# Recognizing a mixed surface on a DUF1036 protein

A surface that mixes oily, polar and charged side chains poses a chemical problem: a binder must cover the nonpolar patches while replacing the hydrogen bonds that neighbouring groups would otherwise make with water. This site, formed by strands and loops of a DUF1036 domain-containing protein from Actinomycetes, offered such a mixture to a 73-residue minibinder.

Target sequence: MSMRFQNNYHREIWTMVERHQPNCSDGSNWVKEGWWRIGPGESAVVYGGDVSAVNQIWYCYAYSGDGVEWRDRFQETVPHRAFEWCSNTSDGTSRTILMNEFVVSRPNHVHSFNP

Starting binder: DAPESLGRRIWDLLSAKFGDQAGTDEEFLARVFANADSLTPEERAELLRLVDLSPPEYFSEEFKAFLADLRAQ

This is the structural model for those sequences.
């Protein structure tokens, strides 16, 4: 059972995910994690559990080197480096991004980043 | 100017009440189901209000069954 990100763009993308995590150590209830660098046409598993049994609401963001972003309206802070943080955590390198919210209905989900 | 997700508000409300123990979502939801009587009337009303405004696909069948029981109280 997994969450898988699929890159349907012609360039590599860098992706992050945010998922529900009750009682996270910084007082938040969400964990944000990135970056997965995913080559054109390739995919990566970003979470290895049942993605639909309890909380069906997930967040993601991706960008490519040509300035294309996969974004919507849900604010979050992220660093340049790889991270796995409670959602209230940030550092001096952090910037604000706008995430997508999506809903999953099965124990396995493939989320696609399309041109 | 981005609006806050109703689904996120629901999980934050439940996490504020029930999130001081084991960290898996399955364990969390089991705790919610077992201890729903500890919700104050204000918390219960706000939970049901947010649920009523939310798309039904946010909620698993187990959570929908819990909500139905909660409304019957």
């Amino acid at each position: 059972m997994s969450m898988r990100f699929q890159n349907n763009y012609h360039r590599e993308i860098w992706t992050m995910v945010e998922r529900h995590q009750p009682n996270c150590s910084d007082g938040s209830n969400w964990v944000k994690e990135g970056w997965w660098r995913i080559g054109p046409g390739e995919s990566a598993v970003v979470y290895g559990g049942d993605v639909s049994a309890v909380n069906q609401i997930w967040y993601c963001y991706a960008y490519s080197g040509d300035g294309v972003e996969w974004r919507d309206r849900f604010q979050e802070t992220v660093p340049h480096r790889a991270f796995e943080w409670c959602s209230n955590t940030s550092d001096g390198t952090s910037r604000t991004i706008l995430m997508n919210e999506f809903v999953v209905s099965r124990p396995n989900h493939v989320h696609s980043f399309n041109p | 100017d981005a609006p806050e997700s109703l689904g996120r508000r629901i999980w934050d409300l439940l996490s504020a009440k029930f999130g001081d123990q084991a960290g898996t979502d399955e364990e969390f939801l089991a705790r919610v189901f077992a201890n729903a009587d500890s919700l104050t009337p204000e918390e219960r009303a706000e939970l049901l209000r947010l649920v009523d405004l939310s798309p039904p696909e946010y909620f698993s069948e187990e959570f929908k069954a819990f909500l139905a029981d909660l409304r019957a109280q």

All structures and outcomes described here came from model predictions, and none from experiment. Each design introduced swaps into the binder and was compared with the parent sequence, meaning the best one found up to that point. Because swaps came in pairs, the explanations are inferences.

## 1. Phe28Tyr and Glu57Gln

With Phe28Tyr and Glu57Gln, predicted affinity fell sharply, and the starting binder remained the parent. Phe28, in the second helix, had rested against the target's His20 and Pro22, and Glu57, in a loop, against the target's Val103. The variant had no reliable pose. A hydroxyl on the ring may have been hard to accommodate, although the lost charge could also have mattered.

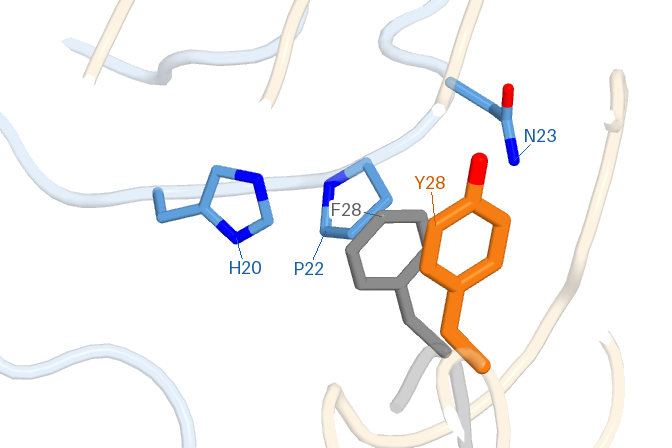
Phe28Tyr near target His20, Pro22 and Asn23, with the old side chain gray, the new one orange and target residues blue. These views use one predicted model apiece and draw its polar contacts as dashes; the discussion ignores those that don't recur across predictions.

## 2. Pro3Glu and Leu29Phe

Pro3Glu with Leu29Phe came out ahead in the prediction and became the parent sequence. In the opening loop, Pro3 had simply leaned on the target's Arg73. Glutamate, which has the charge and backbone NH that proline lacks, added a salt bridge and a backbone-to-backbone hydrogen bond there. In the second helix, Phe29 covered target Val54 as leucine had. The binder's Trp11 also shifted its packing from target Val54 and Asn55 to Trp30 and Ile57, so several changes may have contributed.

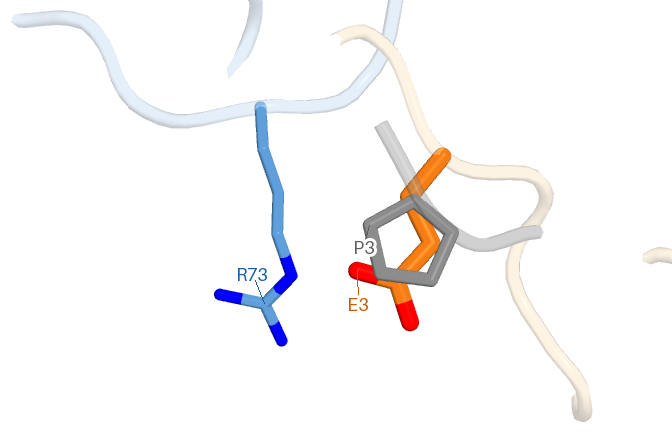
Pro3Glu beside the target's Arg73.

## 3. Arg8Val and Phe59Met

The design carrying Arg8Val and Phe59Met was expected to be a much weaker binder and was dropped. From the first helix, Arg8 had formed a salt bridge with target Glu18 and lain against target Trp30 and Tyr59. The binder's Phe59 had only grazed target Gln56. No dependable complex emerged, plausibly because short, neutral valine could neither pair with the acid nor span the rings.

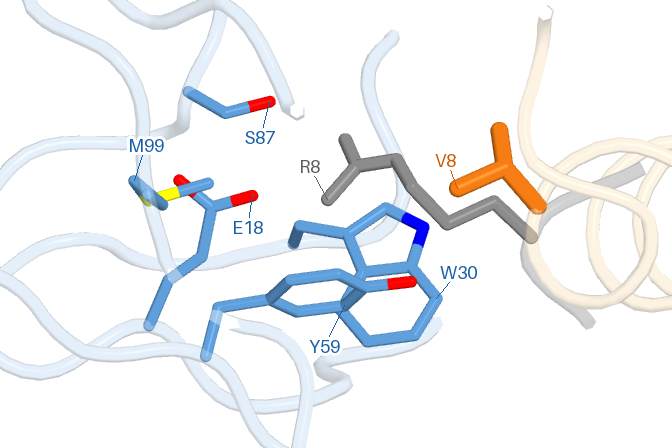
Arg8Val, laid onto the parent's pose, with target Glu18, Trp30, Tyr59, Ser87 and Met99.

## 4. Asp20Asn and Phe29Leu

Asp20Asn and Phe29Leu left the design far behind in the prediction, and neither was kept. Asp20, in the loop between the first two helices, had scarcely met target Asn23, while Phe29 had covered target Val54. The variant could not be placed with confidence. Leucine offered less surface than phenylalanine, but the starting binder had tolerated it, so the contacts did not fully explain the loss.

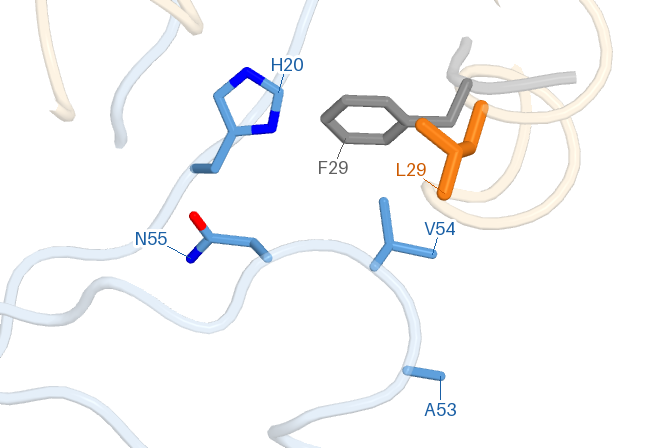
Phe29Leu near target His20, Ala53, Val54 and Asn55.

## 5. Glu3Tyr and Asp25Asn

Combining Glu3Tyr with Asp25Asn proved far inferior by the score, and the parent stood. Tyr3 retained the packing and backbone bond at target Arg73 but gave up the salt bridge. In the second helix, Asp25 had hydrogen-bonded to target His20 and packed on it and Val54. Asn25 bonded to that histidine's backbone and leaned on target Pro22 instead. Both swaps removed a carboxylate from a basic or polar partner, and either could have been costly.

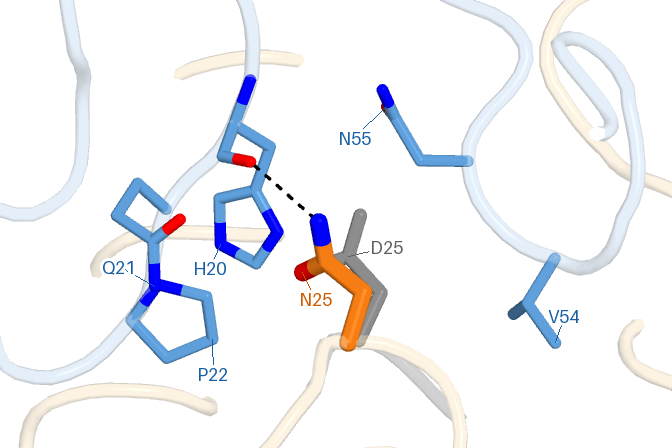
Asp25Asn with target His20, Gln21, Pro22, Val54 and Asn55.

## 6. Ser15His and Ser60Tyr

Predicted affinity dropped steeply with Ser15His and Ser60Tyr, which were discarded. Ser15, in the first helix, had sat at the edge of contact with target His20 and Asn29. Ser60, in a loop, had brushed target Ala53, Val54 and Gln56. The model found no convincing pose, suggesting that at least one of these spaces was too tight for a ring.

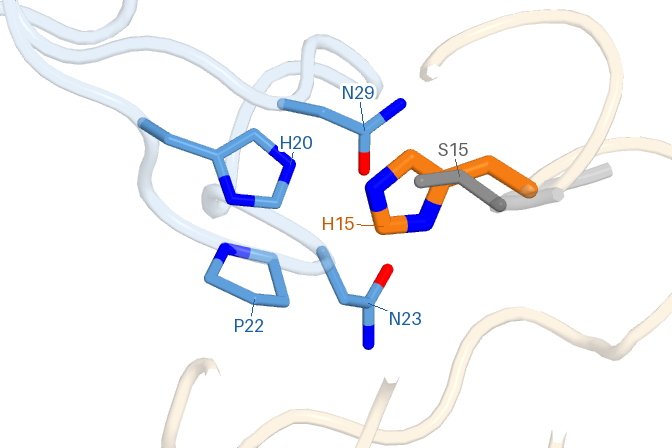
Ser15His near target His20, Pro22, Asn23 and Asn29.

## 7. Gly7Thr and Tyr58Glu

Gly7Thr together with Tyr58Glu came out far behind in the prediction and was set aside. Gly7, in the first helix, had lain just beside target Ile57. The loop residue Tyr58 had packed on target Ile57, Glu101 and Val103 and hydrogen-bonded to Glu101. The variant's placement was uncertain. Glutamate would have removed the aromatic cover and set one acid against another, while threonine may have crowded the space left by glycine.

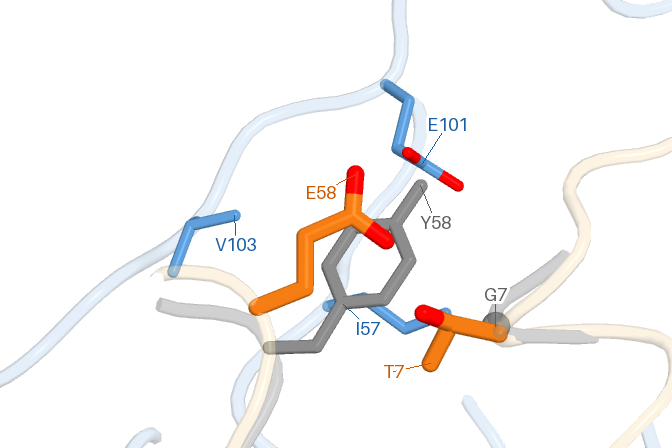
Tyr58Glu and Gly7Thr with target Ile57, Glu101 and Val103.

## 8. Ala22Asp and Tyr58Phe

A much weaker binder was expected from Ala22Asp and Tyr58Phe, so the parent was unchanged. Ala22, in the loop before the second helix, had made only glancing contact with target Asn23. Phe58 preserved the ring but lacked the hydroxyl that could bond to target Glu101. No trustworthy pose resulted, which suggested a role for that hydroxyl without excluding harm from the new aspartate.

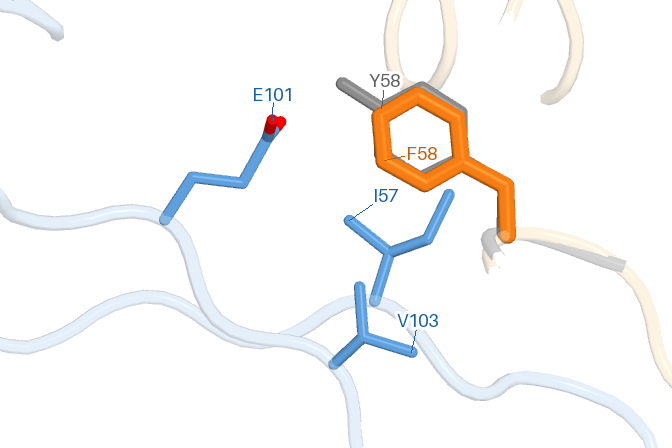
Tyr58Phe facing target Ile57, Glu101 and Val103.

## 9. Glu4Leu and Asp12Pro

The pair Glu4Leu and Asp12Pro was markedly inferior by the score and went no further. Glu4, in the opening loop, had hardly reached target Phe74, whereas Asp12 had hydrogen-bonded to target Asn29 and Trp30. The binding geometry became unreliable. Proline seemed the likelier cause, since it could not replace those side-chain bonds and would tend to disrupt the middle of the first helix.

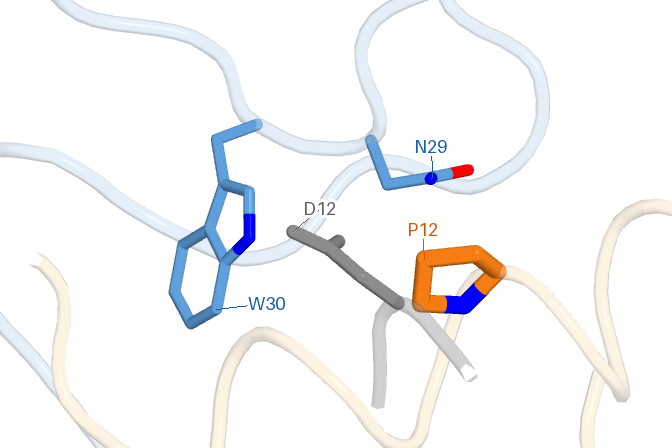
Asp12Pro beside target Asn29 and Trp30.

## 10. Ala22Lys and Phe28Tyr

When Ala22Lys accompanied Phe28Tyr, predicted affinity fell heavily, and both were abandoned. Lysine put a long, charged chain where alanine had skimmed target Asn23, and tyrosine again altered the ring lying on target His20 and Pro22. As in design 1, no pose was credible. The repetition strengthened the case against the added hydroxyl, though it was never tested alone.

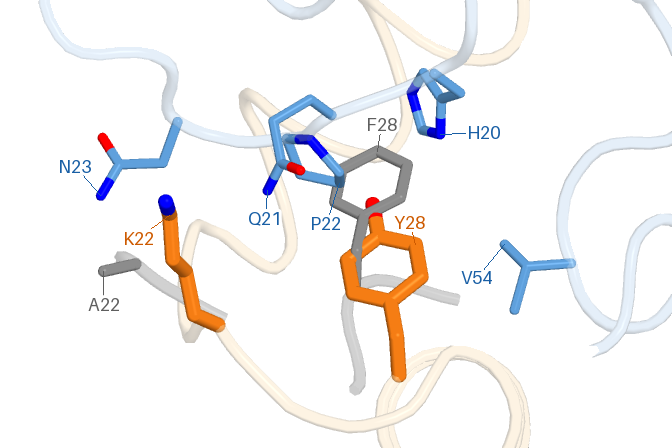
Phe28Tyr and Ala22Lys near target His20, Gln21, Pro22, Asn23 and Val54.

## 11. Ala16Asn and Ala36Gly

Predicted affinity rose with Ala16Asn and Ala36Gly, and both passed into the parent sequence. Ala16, in the first helix, had made no lasting contact, but the amide of Asn16 hydrogen-bonded to target Asn29. Position 36, in the second helix, stayed clear of the target. The binder's Ser15 also regained a starting bond to target His20, and its Phe29 extended onto target Asn55. A fuller polar network offered a reasonable explanation.

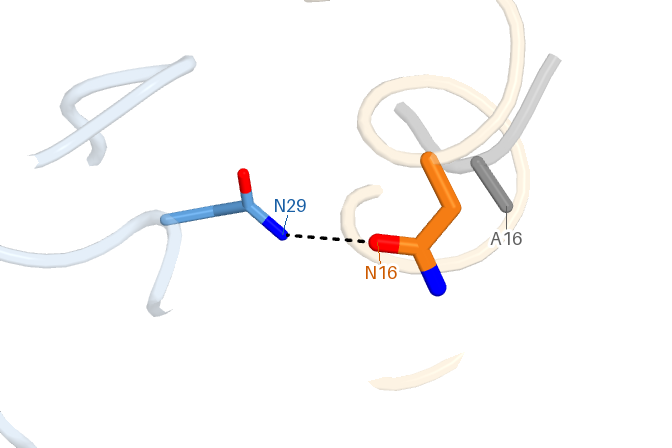
Ala16Asn beside the target's Asn29.

## 12. Gly7His and Glu57Lys

Gly7His and Glu57Lys came out a long way behind in the prediction and were not retained. His7 packed on target Ile57, which glycine had only approached. Lys57 lost the backbone bond that Glu57 had made to target Gln56 and merely brushed target Val103. Nearby, the binder's Ser5 lost its hold on target Tyr59, and its Tyr58 lost the bond to target Glu101. Added bulk or reversed charge may have unsettled this cluster.

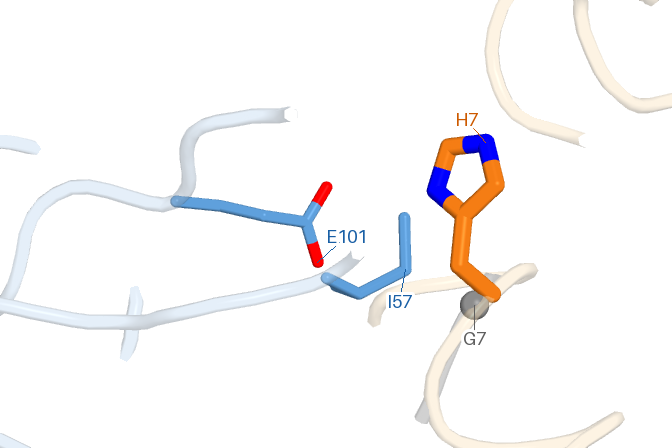
Gly7His near target Ile57 and Glu101.

## 13. Ala22Val and Phe33Tyr

The design with Ala22Val and Phe33Tyr was expected to be a stronger binder and took over as parent. Where alanine had made only marginal contact, Val22 packed on target Pro22 and formed a backbone hydrogen bond to target Asn23. A compact nonpolar group plausibly suited the proline ring better than the charged residues tried earlier. Position 33, in the second helix, had no steady contact either way, although an indirect contribution remained possible.

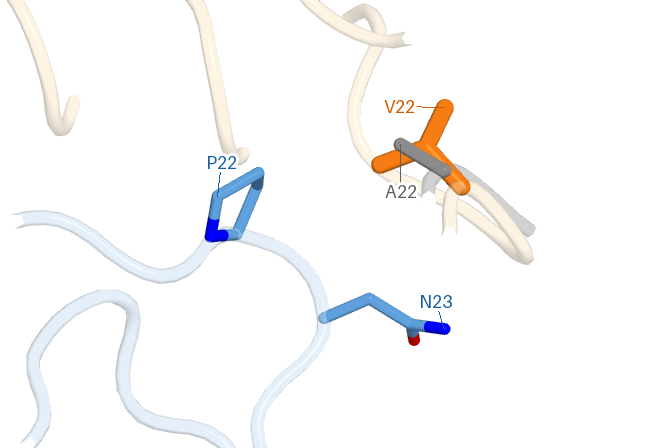
Ala22Val with target Pro22 and Asn23.

## 14. Leu6Pro and Ser54Thr

Leu6Pro with Ser54Thr was superior by the score and was carried forward. Neither position held a steady contact with the target before or after. Elsewhere, the binder's Arg8 gained packing on target Tyr59 and its Ser60 a backbone bond to target Gln56, while binder residues 2, 3 and 5 each lost a contact, including the backbone bond from Glu3 to target Arg73. The contacts gave no clear reason for the gain. Proline, often tolerated at the start of a helix, may have stiffened this end of the first one.

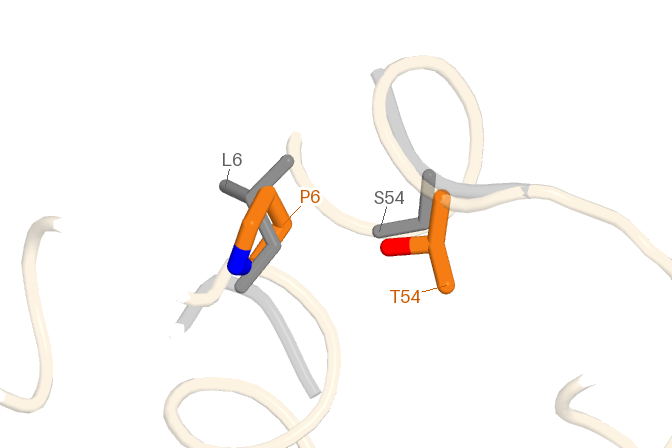
Leu6Pro and Ser54Thr, with no target residue close enough to be drawn.

## 15. Ser5Asn and Ser60Ala

Ser5Asn and Ser60Ala brought a large fall in predicted affinity, leaving the parent in place. In the opening loop, Ser5 had hydrogen-bonded to target Tyr59 and Glu101. Asn5 made neither bond and kept only the packing on target Phe74. Ala60 preserved the backbone bond to target Gln56, so suspicion fell mainly on position 5, where a longer amide apparently could not match the geometry of a hydroxyl.

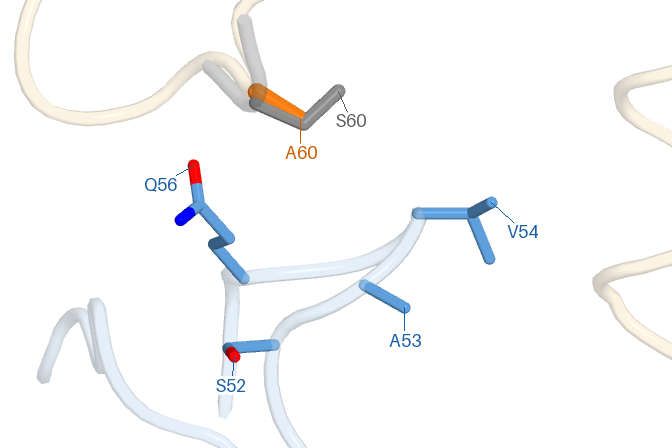
Ser60Ala near target Ser52, Ala53, Val54 and Gln56.

## 16. Phe28His and Phe59Arg

With Phe28His and Phe59Arg, the design was expected to bind far more weakly and was rejected. The smaller, more polar His28 still met target Pro22 but no longer packed on target His20. Arg59 grazed target Asn55 where phenylalanine had grazed Gln56. Despite new contacts elsewhere, the binder's Val22 lost its grip on the target loop and its Trp11 lost a hydrogen bond to target Asn55. This fitted a need for a fully nonpolar ring at position 28.

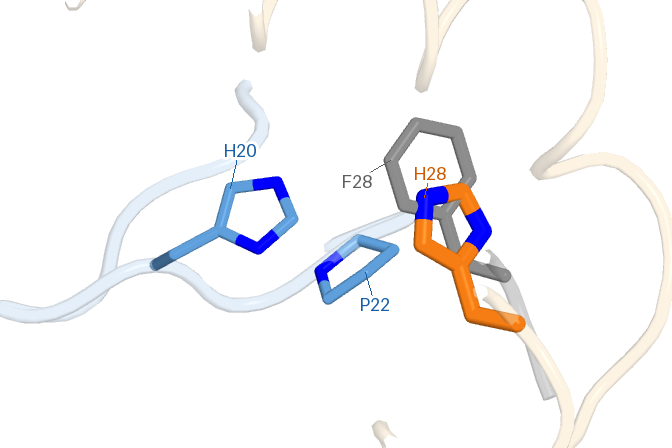
Phe28His against target His20 and Pro22.

## 17. Arg8Lys and Phe29Leu

Arg8Lys plus Phe29Leu was greatly inferior by the score, and the parent was kept. Lys8 reproduced the salt bridge to target Glu18 and the packing on target Trp30 and Tyr59, though without arginine's flat guanidinium group. Leu29 held target Val54 but lost Asn55, which also lost its bond to the binder's Trp11. The visible damage thus lay near position 29, echoing design 4, but lysine could not be cleared.

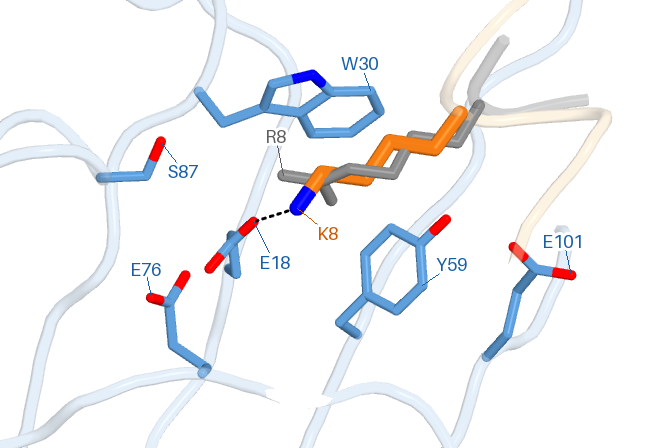
Arg8Lys among target Glu18, Trp30, Tyr59, Glu76, Ser87 and Glu101.

## 18. Asp12Glu and Asp25Asn

Asp12Glu and Asp25Asn came out behind in the prediction and were not adopted. The longer Glu12 still bonded to target Asn29 and Trp30. Asn25 kept a hydrogen bond to target His20 and added one to its backbone, but packed on target Val54 in place of the histidine. The binder's Trp11 again lost its bond to target Asn55. That loss, or the missing charge beside the histidine, may have outweighed the new bond.

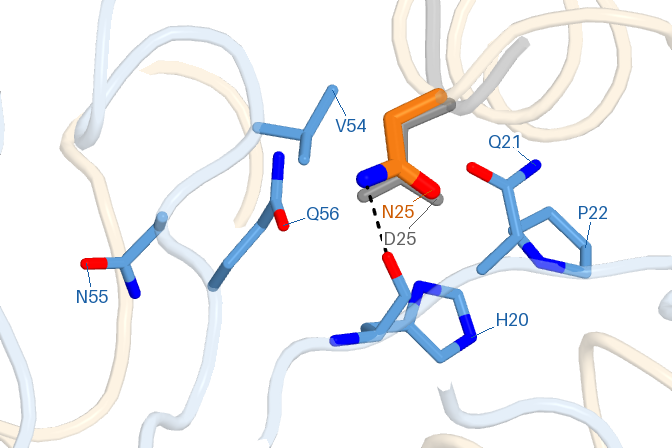
Asp25Asn with target His20, Gln21, Pro22, Val54, Asn55 and Gln56.

## 19. Ser5Ile and Val22Ser

Predicted affinity fell substantially with Ser5Ile and Val22Ser, and both were discarded. Ile5 packed on target Phe74 but had no hydroxyl for target Tyr59 and Glu101. Ser22 kept neither valine's packing on target Pro22 nor its backbone bond to target Asn23. The binder's Ser15 picked up contact with that proline, apparently too little to compensate for polarity being misplaced at both positions.

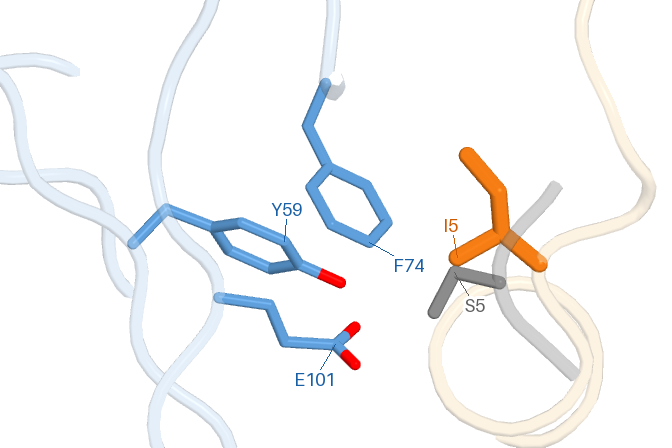
Ser5Ile near target Tyr59, Phe74 and Glu101.

## What the predictions favored

Design 14 was the best overall, with a confidently modelled interface, and came out far ahead of the starting binder in the prediction. It carried Pro3Glu, Leu6Pro, Ala16Asn, Ala22Val, Leu29Phe, Phe33Tyr, Ala36Gly and Ser54Thr.

Final binder: DAEESPGRRIWDLLSNKFGDQVGTDEEFFARVYANGDSLTPEERAELLRLVDLTPPEYFSEEFKAFLADLRAQ

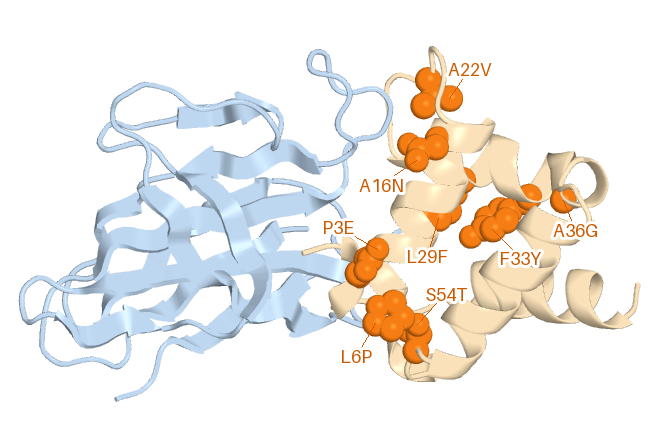
The final complex, with the target pale blue, the binder pale orange and the side chains that differ from the start as orange spheres.

Along the first helix, the predictions favored Arg8 against the target's Glu18, Trp30 and Tyr59, followed by polar Asp12, Ser15 and Asn16 facing the target's His20, Asn29 and Trp30. The binder's Trp11, never swapped, packed on target His20, Trp30 and Ile57 and bonded to Asn55.

Around the target's His20 and Pro22, they favored compact Val22, acidic Asp25 and nonpolar Phe28, with Phe29 covering target Val54 and Asn55. The target's Glu101 was best served by two hydroxyls: the small Ser5, which also bonded to target Tyr59, and Tyr58, whose ring covered target Ile57 and Val103. The binder's Glu57 and Ser60 held target Gln56 through backbone bonds.

With the caution that no swap was tested alone, the predictions argued against removing either hydroxyl, replacing Arg8, neutralizing Asp25, making Phe28 more polar or shrinking Phe29. They also disfavored charge at binder position 22, added bulk at positions 7, 15 and 60, and proline in the middle of the first helix.